Side-chain edits in a nanobody directed at NmtR

The target is the bacterial HTH-type transcriptional regulator NmtR.

Target sequence: MATEPGTQGGCAGLLKILADETRLAVVRQLMDGPKHVGDINASLELEQSLLSHHLKVLREAGLVLSRRDGKAVLYSLAPEYRSSLPGEAIDLGCCLISFDDITG

Starting nanobody, numbered sequentially along the chain: DVQLVESGGGLVQAGGSLGLSCAASGTIHFITKMGWYRQAPGKQREMVATSNVYGFKRYADSAKGRFTISRDNAKNTVYLQMNSLKPEDTAVYYCNYLLLQPDGDSVEYWGQGTQVTVSS

The predicted pose of the binder on its target:
């Protein structure tokens, strides 16, 4: 059966996408709201084609959305993954990923 | 362009069941998510169920255990089986597809909506 734990599917697929230092950093930035590509790259300082690759992976996974905003493209965290809890967290439905120290 | 065709709505008594379907046609590059949303009179539209590109399904708390989302990727069709219906399930139900265009833009498409009315 194709539903065994640890196989490629569902929640595991999303976790694999997030198990990349660059993609995780992109998603964390988008928790503060939508950002243009240049703003995302301000702290990452990646070559443009490499950042574009990571954004494509995130878009195809449905973790981020992109939309034309005038002359630029805005990226945003897909709203179903935003946590209602205070702090920096992603709600995957199957699990919650928190980046903040809860004591903060 | 993409067109969504919904079917299956109607009037049903409390405790009953309905099956909704929504087929997408037209030029489709890449579907990242299919889903069902609903809007009751005087309320905000809310998610009912979604299925992403990896087959992971999410349900609103109000739908868990009673509703089942499924999809047929070959037909670009998403289904919602609704069992044990309650009067509070009365709403217009919309299918929603999230697509990527070849240029990388995310685009949402919505169906016209189908009325589901659950009488007590």
């Amino acid at each position: 059966m194709a539903t065994e734990p640890g196989t490629q599917g569902g929640c595991a697929g999303l976790l694999k996408i997030l198990a990349d230092e660059t993609r995780l950093a992109v998603v964390r930035q988008l928790m503060d709201g939508p950002k243009h590509v240049g703003d995302i790259n301000a702290s990452l300082e990646l070559e443009q084609s490499l950042l574009s690759h990571h954004l494509k992976v995130l878009r195809e996974a449905g973790l981020v959305l992109s939309r034309r905003d005038g002359k630029a493209v805005l990226y945003s965290l897909a709203p179903e993954y935003r946590s209602s809890l205070p702090g920096e967290a992603i709600d995957l439905g199957c699990c919650l990923i928190s980046f903040d120290d809860i004591t903060g | 362009d993409v067109q969504l065709v919904e079917s299956g709505g109607g009037l049903v008594q409390a405790g009953g069941s309905l099956g909704l379907s929504c087929a997408a046609s037209g030029t489709i590059h890449f579907i990242t998510k299919m889903g069902w949303y609903r809007q009751a009179p005087g309320k905000q539209r809310e998610m009912v169920a979604t299925s992403n590109v990896y087959g992971f399904k999410r349900y609103a708390d109000s739908a868990k255990g009673r509703f089942t989302i499924s999809r047929d990727n070959a037909k670009n069709t998403v289904y919602l089986q609704m069992n044990s219906l309650k009067p509070e399930d009365t709403a217009v139900y919309y299918c929603n597809y999230l697509l990527l265009q070849p240029d990388g833009d995310s685009v949402e498409y919505w169906g016209q909506g189908t009325q589901v009315t659950v009488s007590s």

Every structure and binding effect described here is computed rather than measured.

The first variant puts leucine in place of Phe30 in the binder's CDR1. The phenylalanine has no assignable contacts, since the starting design cannot be placed reliably on NmtR. Predicted association is favored over that of the start, and the variant becomes the current lead. Leu30 rests against target Glu60, where it may fit more easily than a rigid ring.

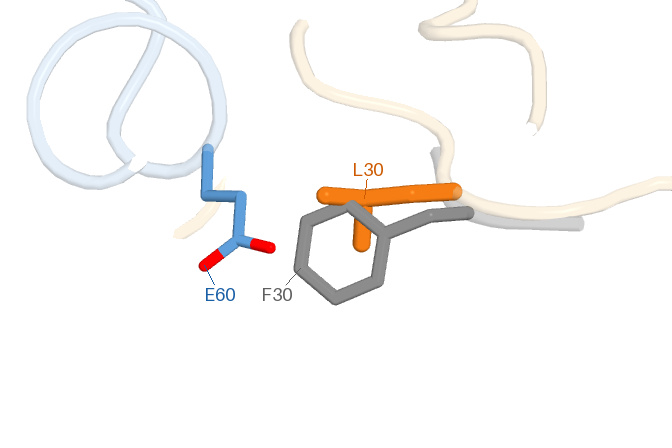
Leucine (orange) in place of Phe30 (gray), with target Glu60 (blue). These views use one predicted model apiece and draw its polar contacts as dashes; the text counts only contacts that most of the models share.

Leucine in place of Tyr54, in CDR2, removes a ring lying against target Gly10, Gly13, Leu14 and Ala61. The modelled binder appears to bind less tightly than the current lead, and the edit is dropped. No dependable pose remains, suggesting that the ring helps seat this version of the loop.

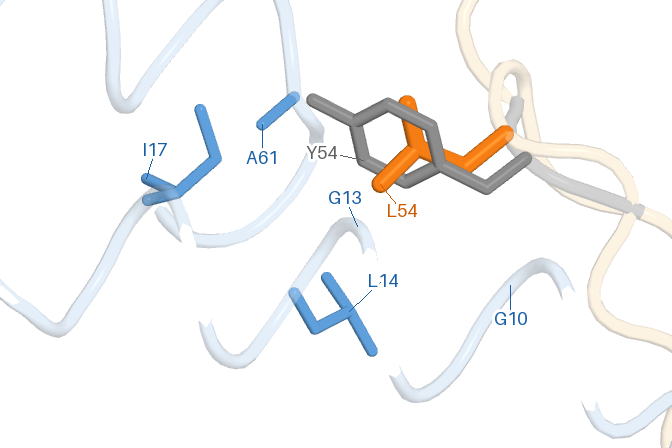
Leucine in place of Tyr54, with target Gly10, Gly13, Leu14, Ile17 and Ala61.

The next variant has tyrosine in place of Lys57, which grazes target Gln8, and glutamate in place of Asp105, a CDR3 residue hydrogen-bonded to the backbone of target Arg68. The pair seems to help predicted binding, and both edits are kept. Tyr57 has no persistent partner, and Glu105 only brushes target Ser66, Arg67 and Arg68, so the contacts do not explain the gain.

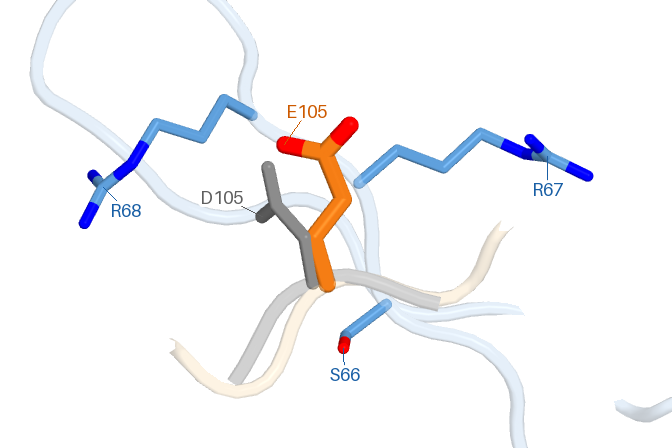
Glutamate in place of Asp105, with target Ser66, Arg67 and Arg68.

Alanine in place of Thr32, which rests on target Gly62, comes with tyrosine in place of Asn52, which skims target Gly10, Leu14 and Tyr81. Once these edits are made, the binder is expected to grip more loosely than the current lead, which stands. Tyr52 hydrogen-bonds to target Glu80 and Tyr81, while Ala32 hardly reaches the target. The pose shifts, forming some contacts but parting binder Val53 from target Ala61 and binder Tyr54 from target Gly10. The rearrangement may cost more than the new bonds return.

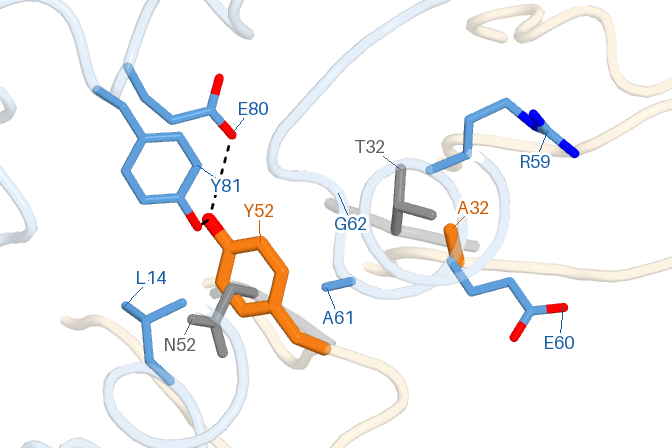
Tyrosine in place of Asn52 and alanine in place of Thr32, with target Gly62, Glu80 and Tyr81.

Another variant puts leucine in place of both Phe56 and Ser106. The phenylalanine contacts target Gly10, Gly93 and Cys94; the serine lies against target Leu65 and bonds to the backbone of target Ser66 through both backbone and side chain. Per the model, binding moves sharply downward, and neither edit is kept. The binder has no settled pose. Losing the serine hydroxyl is a plausible cause, though the edits cannot be separated.

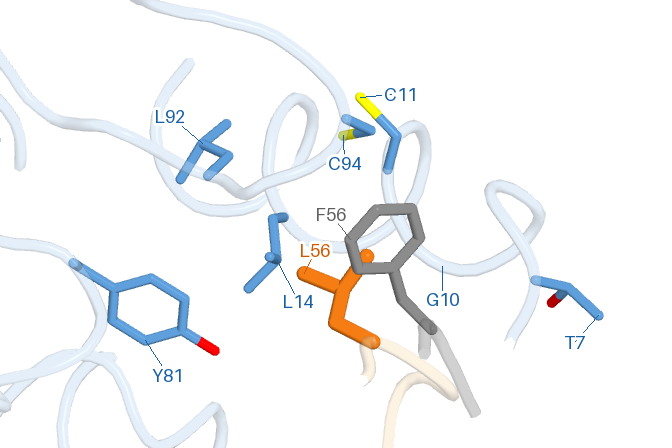
Leucine in place of Phe56, with target Gly10, Cys11, Leu14 and Cys94.

Valine in place of Leu30, which contacts target Glu60, is paired with alanine in place of Gly104, whose backbone bonds to target Ser66. Assuming the binder acquires both, the complex is predicted to be less stable, so the current lead stays. Ala104 keeps the bond and adds packing against target Arg59, but Val30 holds no lasting contact, perhaps because valine is too short.

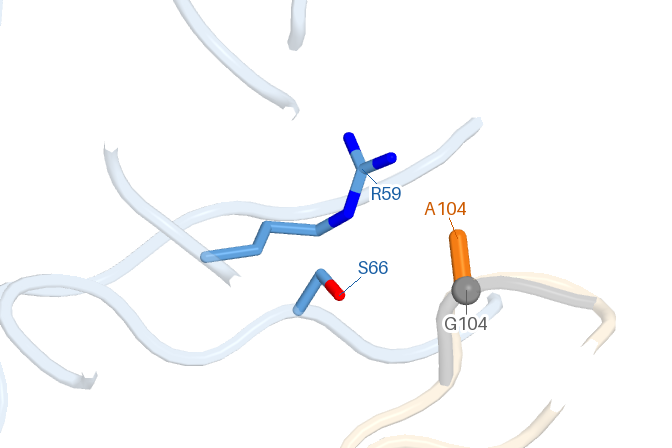
Alanine in place of Gly104, with target Arg59 and Ser66.

Leucine in place of Tyr54 returns, now in a binder bearing Tyr57 and Glu105, where the ring still covers target Gly10, Gly13, Leu14 and Ala61. Computed association is disfavored relative to the current lead, and the tyrosine stays. Leu54 reaches only target Gly13 and Leu14, and binder Thr32 leaves target Gly62, so reduced packing probably accounts for the loss.

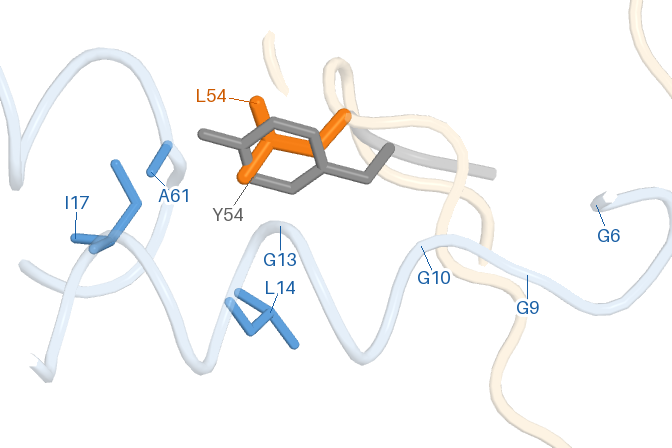
Leucine in place of Tyr54, with target Gly10, Gly13, Leu14 and Ala61.

Leucine in place of Tyr54 is next combined with serine in place of Phe56, removing both the ring on that patch and the ring against target Gly10, Gly93 and Cys94. With these edits, the modelled binder appears to bind more tightly, and it becomes the current lead. In a shifted pose, Leu54 meets target Gly13, Leu14, Ile17 and Ala61, while Ser56 touches target Leu14 and bonds backbone to backbone with target Gly10. Binder Asn52 gains a bond to the backbone of target Ala61, and binder Glu105 settles against target Arg67. Since Leu54 alone is unfavorable, the small serine probably lets the loop reseat so that leucine fits this nonpolar helical surface. Serine alone is untested.

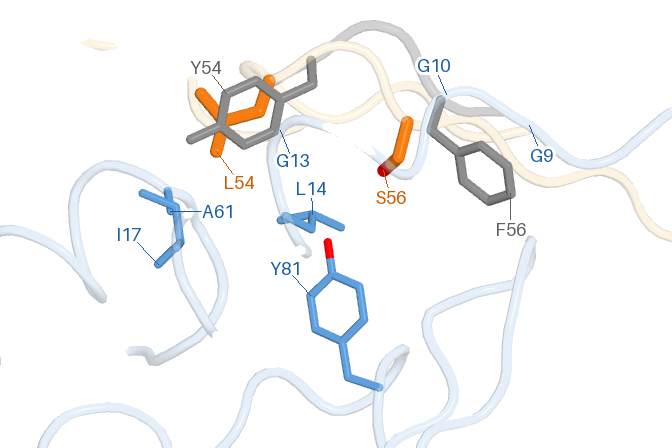
Leucine in place of Tyr54 and serine in place of Phe56, with target Gly10, Leu14, Ile17 and Ala61.

Valine in place of Thr32 exchanges a hydroxyl for a methyl beside target Gly62. The edit seems neutral for predicted binding and is not adopted. Val32 touches target Glu60 as well as Gly62, and the backbone of binder Gly104 gains a bond to target Arg59. The shared branched shape may matter more here than the hydroxyl.

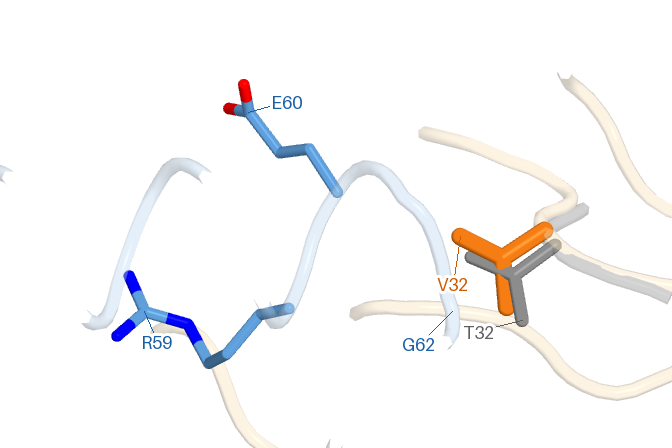
Valine in place of Thr32, with target Arg59, Glu60 and Gly62.

Threonine in place of Asn52 removes an amide that now hydrogen-bonds to target Tyr81 and the backbone of target Ala61. Once this edit is made, the expected grip is far looser than the current lead's, and asparagine is retained. Thr52 merely grazes target Glu80 and Tyr81, apparently lacking the reach and the paired polar groups to bridge the two former partners.

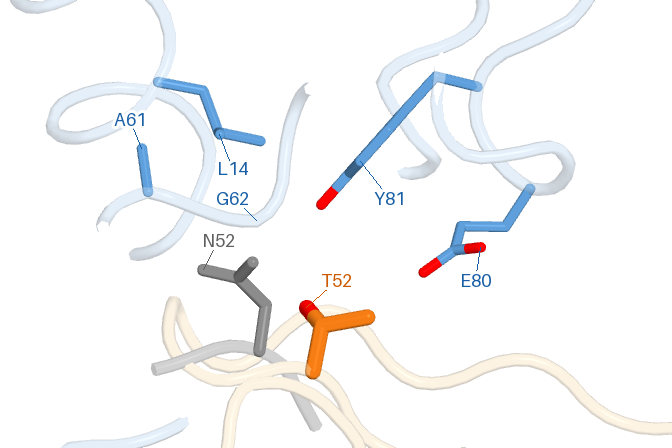
Threonine in place of Asn52, with target Ala61, Glu80 and Tyr81.

Isoleucine in place of Leu54 alters the contact with target Gly13, Leu14, Ile17 and Ala61. It comes with glycine in place of Tyr57, which by now lies along target Thr3 and Thr7 through Gly10, with a backbone bond to Gly9. Modelled binding moves steeply downward, and both edits are discarded. No reliable pose is found. Isoleucine's branching may fit the helix poorly, or glycine may loosen the loop while giving up the ring's packing.

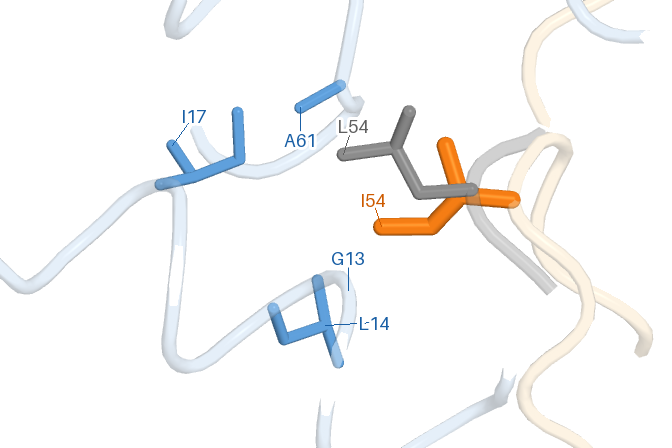
Isoleucine in place of Leu54, with target Gly13, Leu14, Ile17 and Ala61.

Serine in place of Val53, which sits on target Ala61, accompanies glutamine in place of Gly104, the backbone partner of target Ser66. If the binder acquires both, the computed complex is less stable, and the current lead is unchanged. Gln104 keeps that bond and adds packing and a hydrogen bond with target Arg59, while Ser53 only skims target Glu60. The lost nonpolar contact may outweigh these additions.

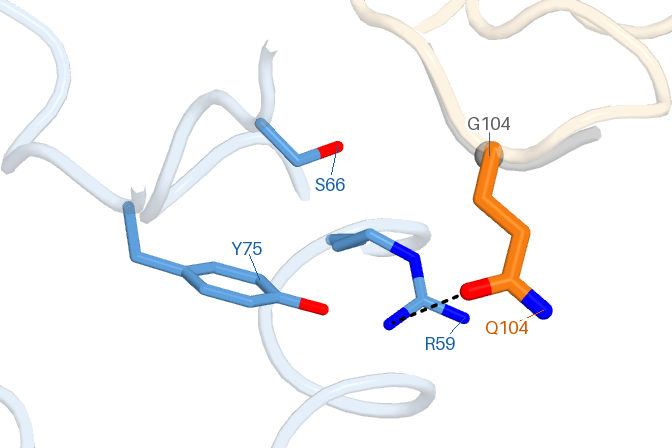
Glutamine in place of Gly104, with target Arg59, Ser66 and Tyr75.

In CDR3, valine goes in place of Leu100, which contacts target Arg59 and Glu60, and phenylalanine in place of Glu108, which has no regular partner. Predicted association is favored over the current lead, and both edits are carried forward. Val100 retains target Arg59, and Phe108 lies against target Leu65. Binder Thr32 and Gly104 gain contacts with target Glu60 and Arg59 respectively, while binder Glu105 leaves target Arg67. Covering a leucine with an aromatic ring plausibly helps, although neither edit is tested alone.

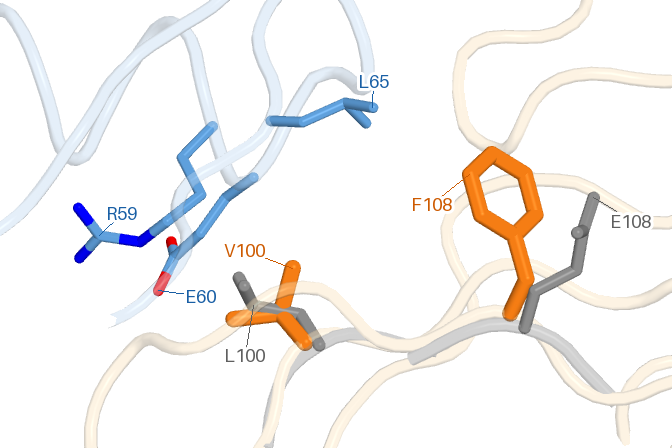
Valine in place of Leu100 and phenylalanine in place of Glu108, with target Arg59, Glu60 and Leu65.

Serine in place of Arg58 comes with histidine in place of Tyr59. On the target, the arginine forms a salt bridge with Asp91, bonds to the backbones of Glu80 and Asp91, and leans on Glu80 and Gly93; the tyrosine bonds to Thr3. The modelled binder appears to bind far less tightly, and the pair is rejected. Neither new residue holds the target, binder Asn52 loses both hydrogen bonds, and binder Leu54 leaves target Ile17. The shorter side chains probably deprive CDR2 of an anchor.

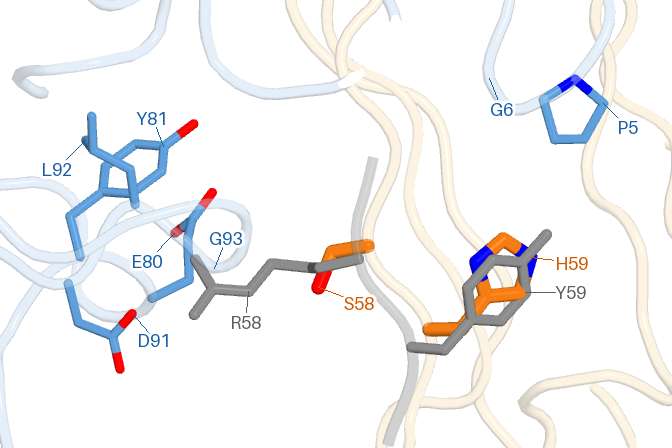
Serine in place of Arg58 and histidine in place of Tyr59, with target Glu80, Asp91 and Gly93.

Methionine in place of Thr32, which touches target Glu60 and Gly62, is joined by glutamate in place of Val53, which touches target Ala61. Together they seem to hurt predicted binding severely and are set aside. With no trustworthy pose the reason is uncertain, but methionine may crowd the surface, and the new carboxylate may be repelled by target Glu60.

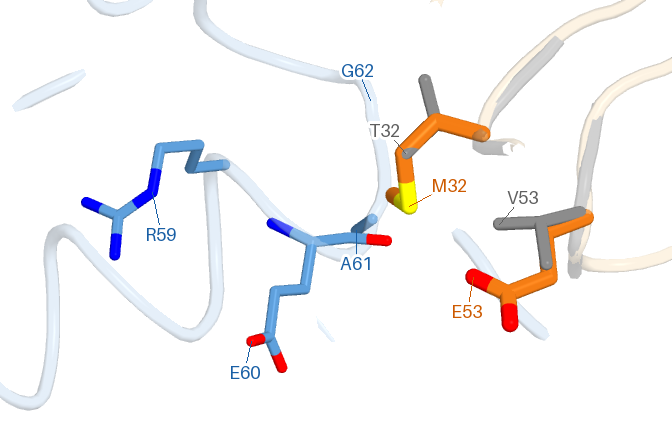
Methionine in place of Thr32 and glutamate in place of Val53, laid onto the earlier design's pose, with target Arg59 through Gly62.

Serine in place of Leu54, on the patch around target Leu14 and Ile17, is paired with glutamine in place of Gly55, which brushes target Gly9 and Gly10. Once both edits are made, the binder is predicted to grip much more loosely, and neither is kept. Its placement becomes uncertain. Serine probably cannot cover the nonpolar patch, and the loop may need glycine's backbone freedom.

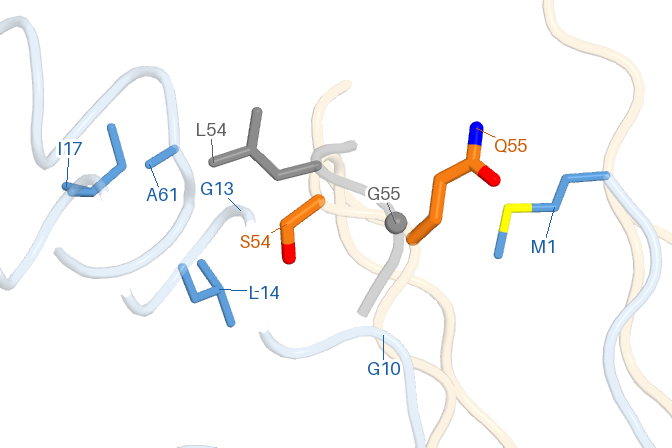
Serine in place of Leu54 and glutamine in place of Gly55, laid onto the earlier design's pose, with target Gly10, Leu14 and Ile17.

Methionine in place of Ser56 and glutamate in place of Tyr57 alter the backbone partners of target Gly10 and Gly9, which also rest against target Leu14 and the N-terminal segment respectively. Per the model, binding moves downward, and the current lead stands. Met56 contacts target Gly10, Cys11 and Cys94, but both backbone bonds disappear and Glu57 finds no stable partner. Binder Asn52 and Leu54 also lose contacts, suggesting that the loop is partly unseated.

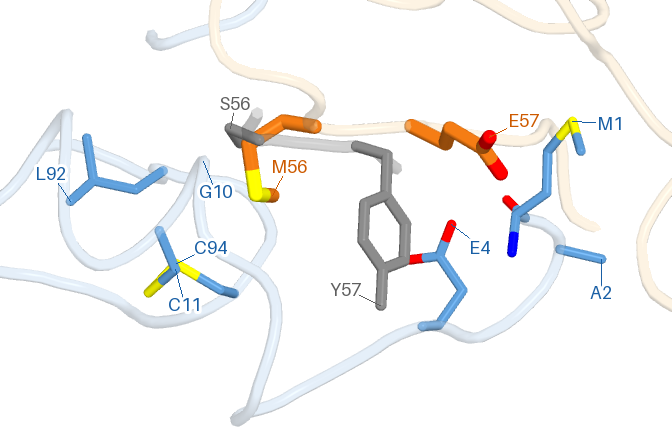
Methionine in place of Ser56 and glutamate in place of Tyr57, with target Gly10, Cys11 and Cys94.

Asparagine in place of Leu30 and threonine in place of Val100 change the residues resting on target Glu60 and Arg59 respectively. Assuming both edits, the predicted complex is far less stable, and they are dropped. Thr100 still meets target Arg59, whereas Asn30 scarcely reaches target Glu60. Despite contacts gained elsewhere, polar groups may be poor partners for the aliphatic stems of these charged residues.

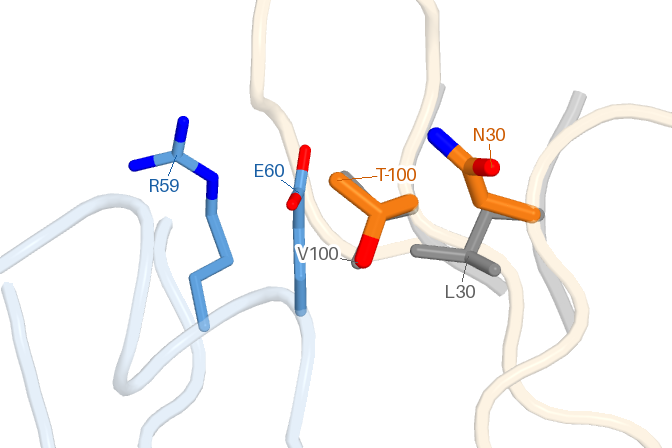
Threonine in place of Val100 and asparagine in place of Leu30, with target Arg59 and Glu60.

The best design overall carries Leu30, Leu54, Ser56, Tyr57, Val100, Glu105 and Phe108. It is predicted to bind far better than the start, through a confidently modelled interface.

Final sequence: DVQLVESGGGLVQAGGSLGLSCAASGTIHLITKMGWYRQAPGKQREMVATSNVLGSYRYADSAKGRFTISRDNAKNTVYLQMNSLKPEDTAVYYCNYLLVQPDGESVFYWGQGTQVTVSS

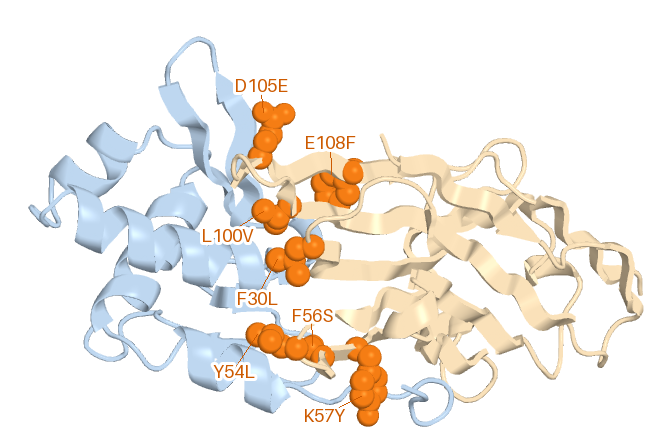
The final complex, with the target pale blue, the binder pale orange and side chains that differ from the start as orange spheres.

The predictions favor an interface centered on the binder's CDR2. Its Asn52 amide bridges target Ala61 and Tyr81, and is the feature best supported by a single edit. Nonpolar binder Val53 and Leu54 cover the helical surface around target Ala61, Leu14 and Ile17, although the leucine is favored only alongside the small Ser56. Binder Ser56 and the aromatic Tyr57 pair with the backbone of target Gly10 and Gly9, while positive binder Arg58 and the unedited Lys33 meet target Asp91 and Glu80.

Around this core, the predictions favor a binder with leucine at 30 and a small branched residue at 32 against target Glu60, and an aliphatic residue at 100 against target Arg59. Binder Leu98 and Phe108 cover target Leu65, and binder Gly104 and Ser106 hydrogen-bond to target Ser66. The predictions disfavor shortening binder Asn52 to threonine and, on the weaker evidence of paired edits, polar residues at binder positions 30, 53, 54 and 100, added bulk at 32, 55, 56 and 104, and loss of Tyr57, Arg58, Tyr59 or Ser106. New contacts tend not to improve predicted binding when established ones are given up for them.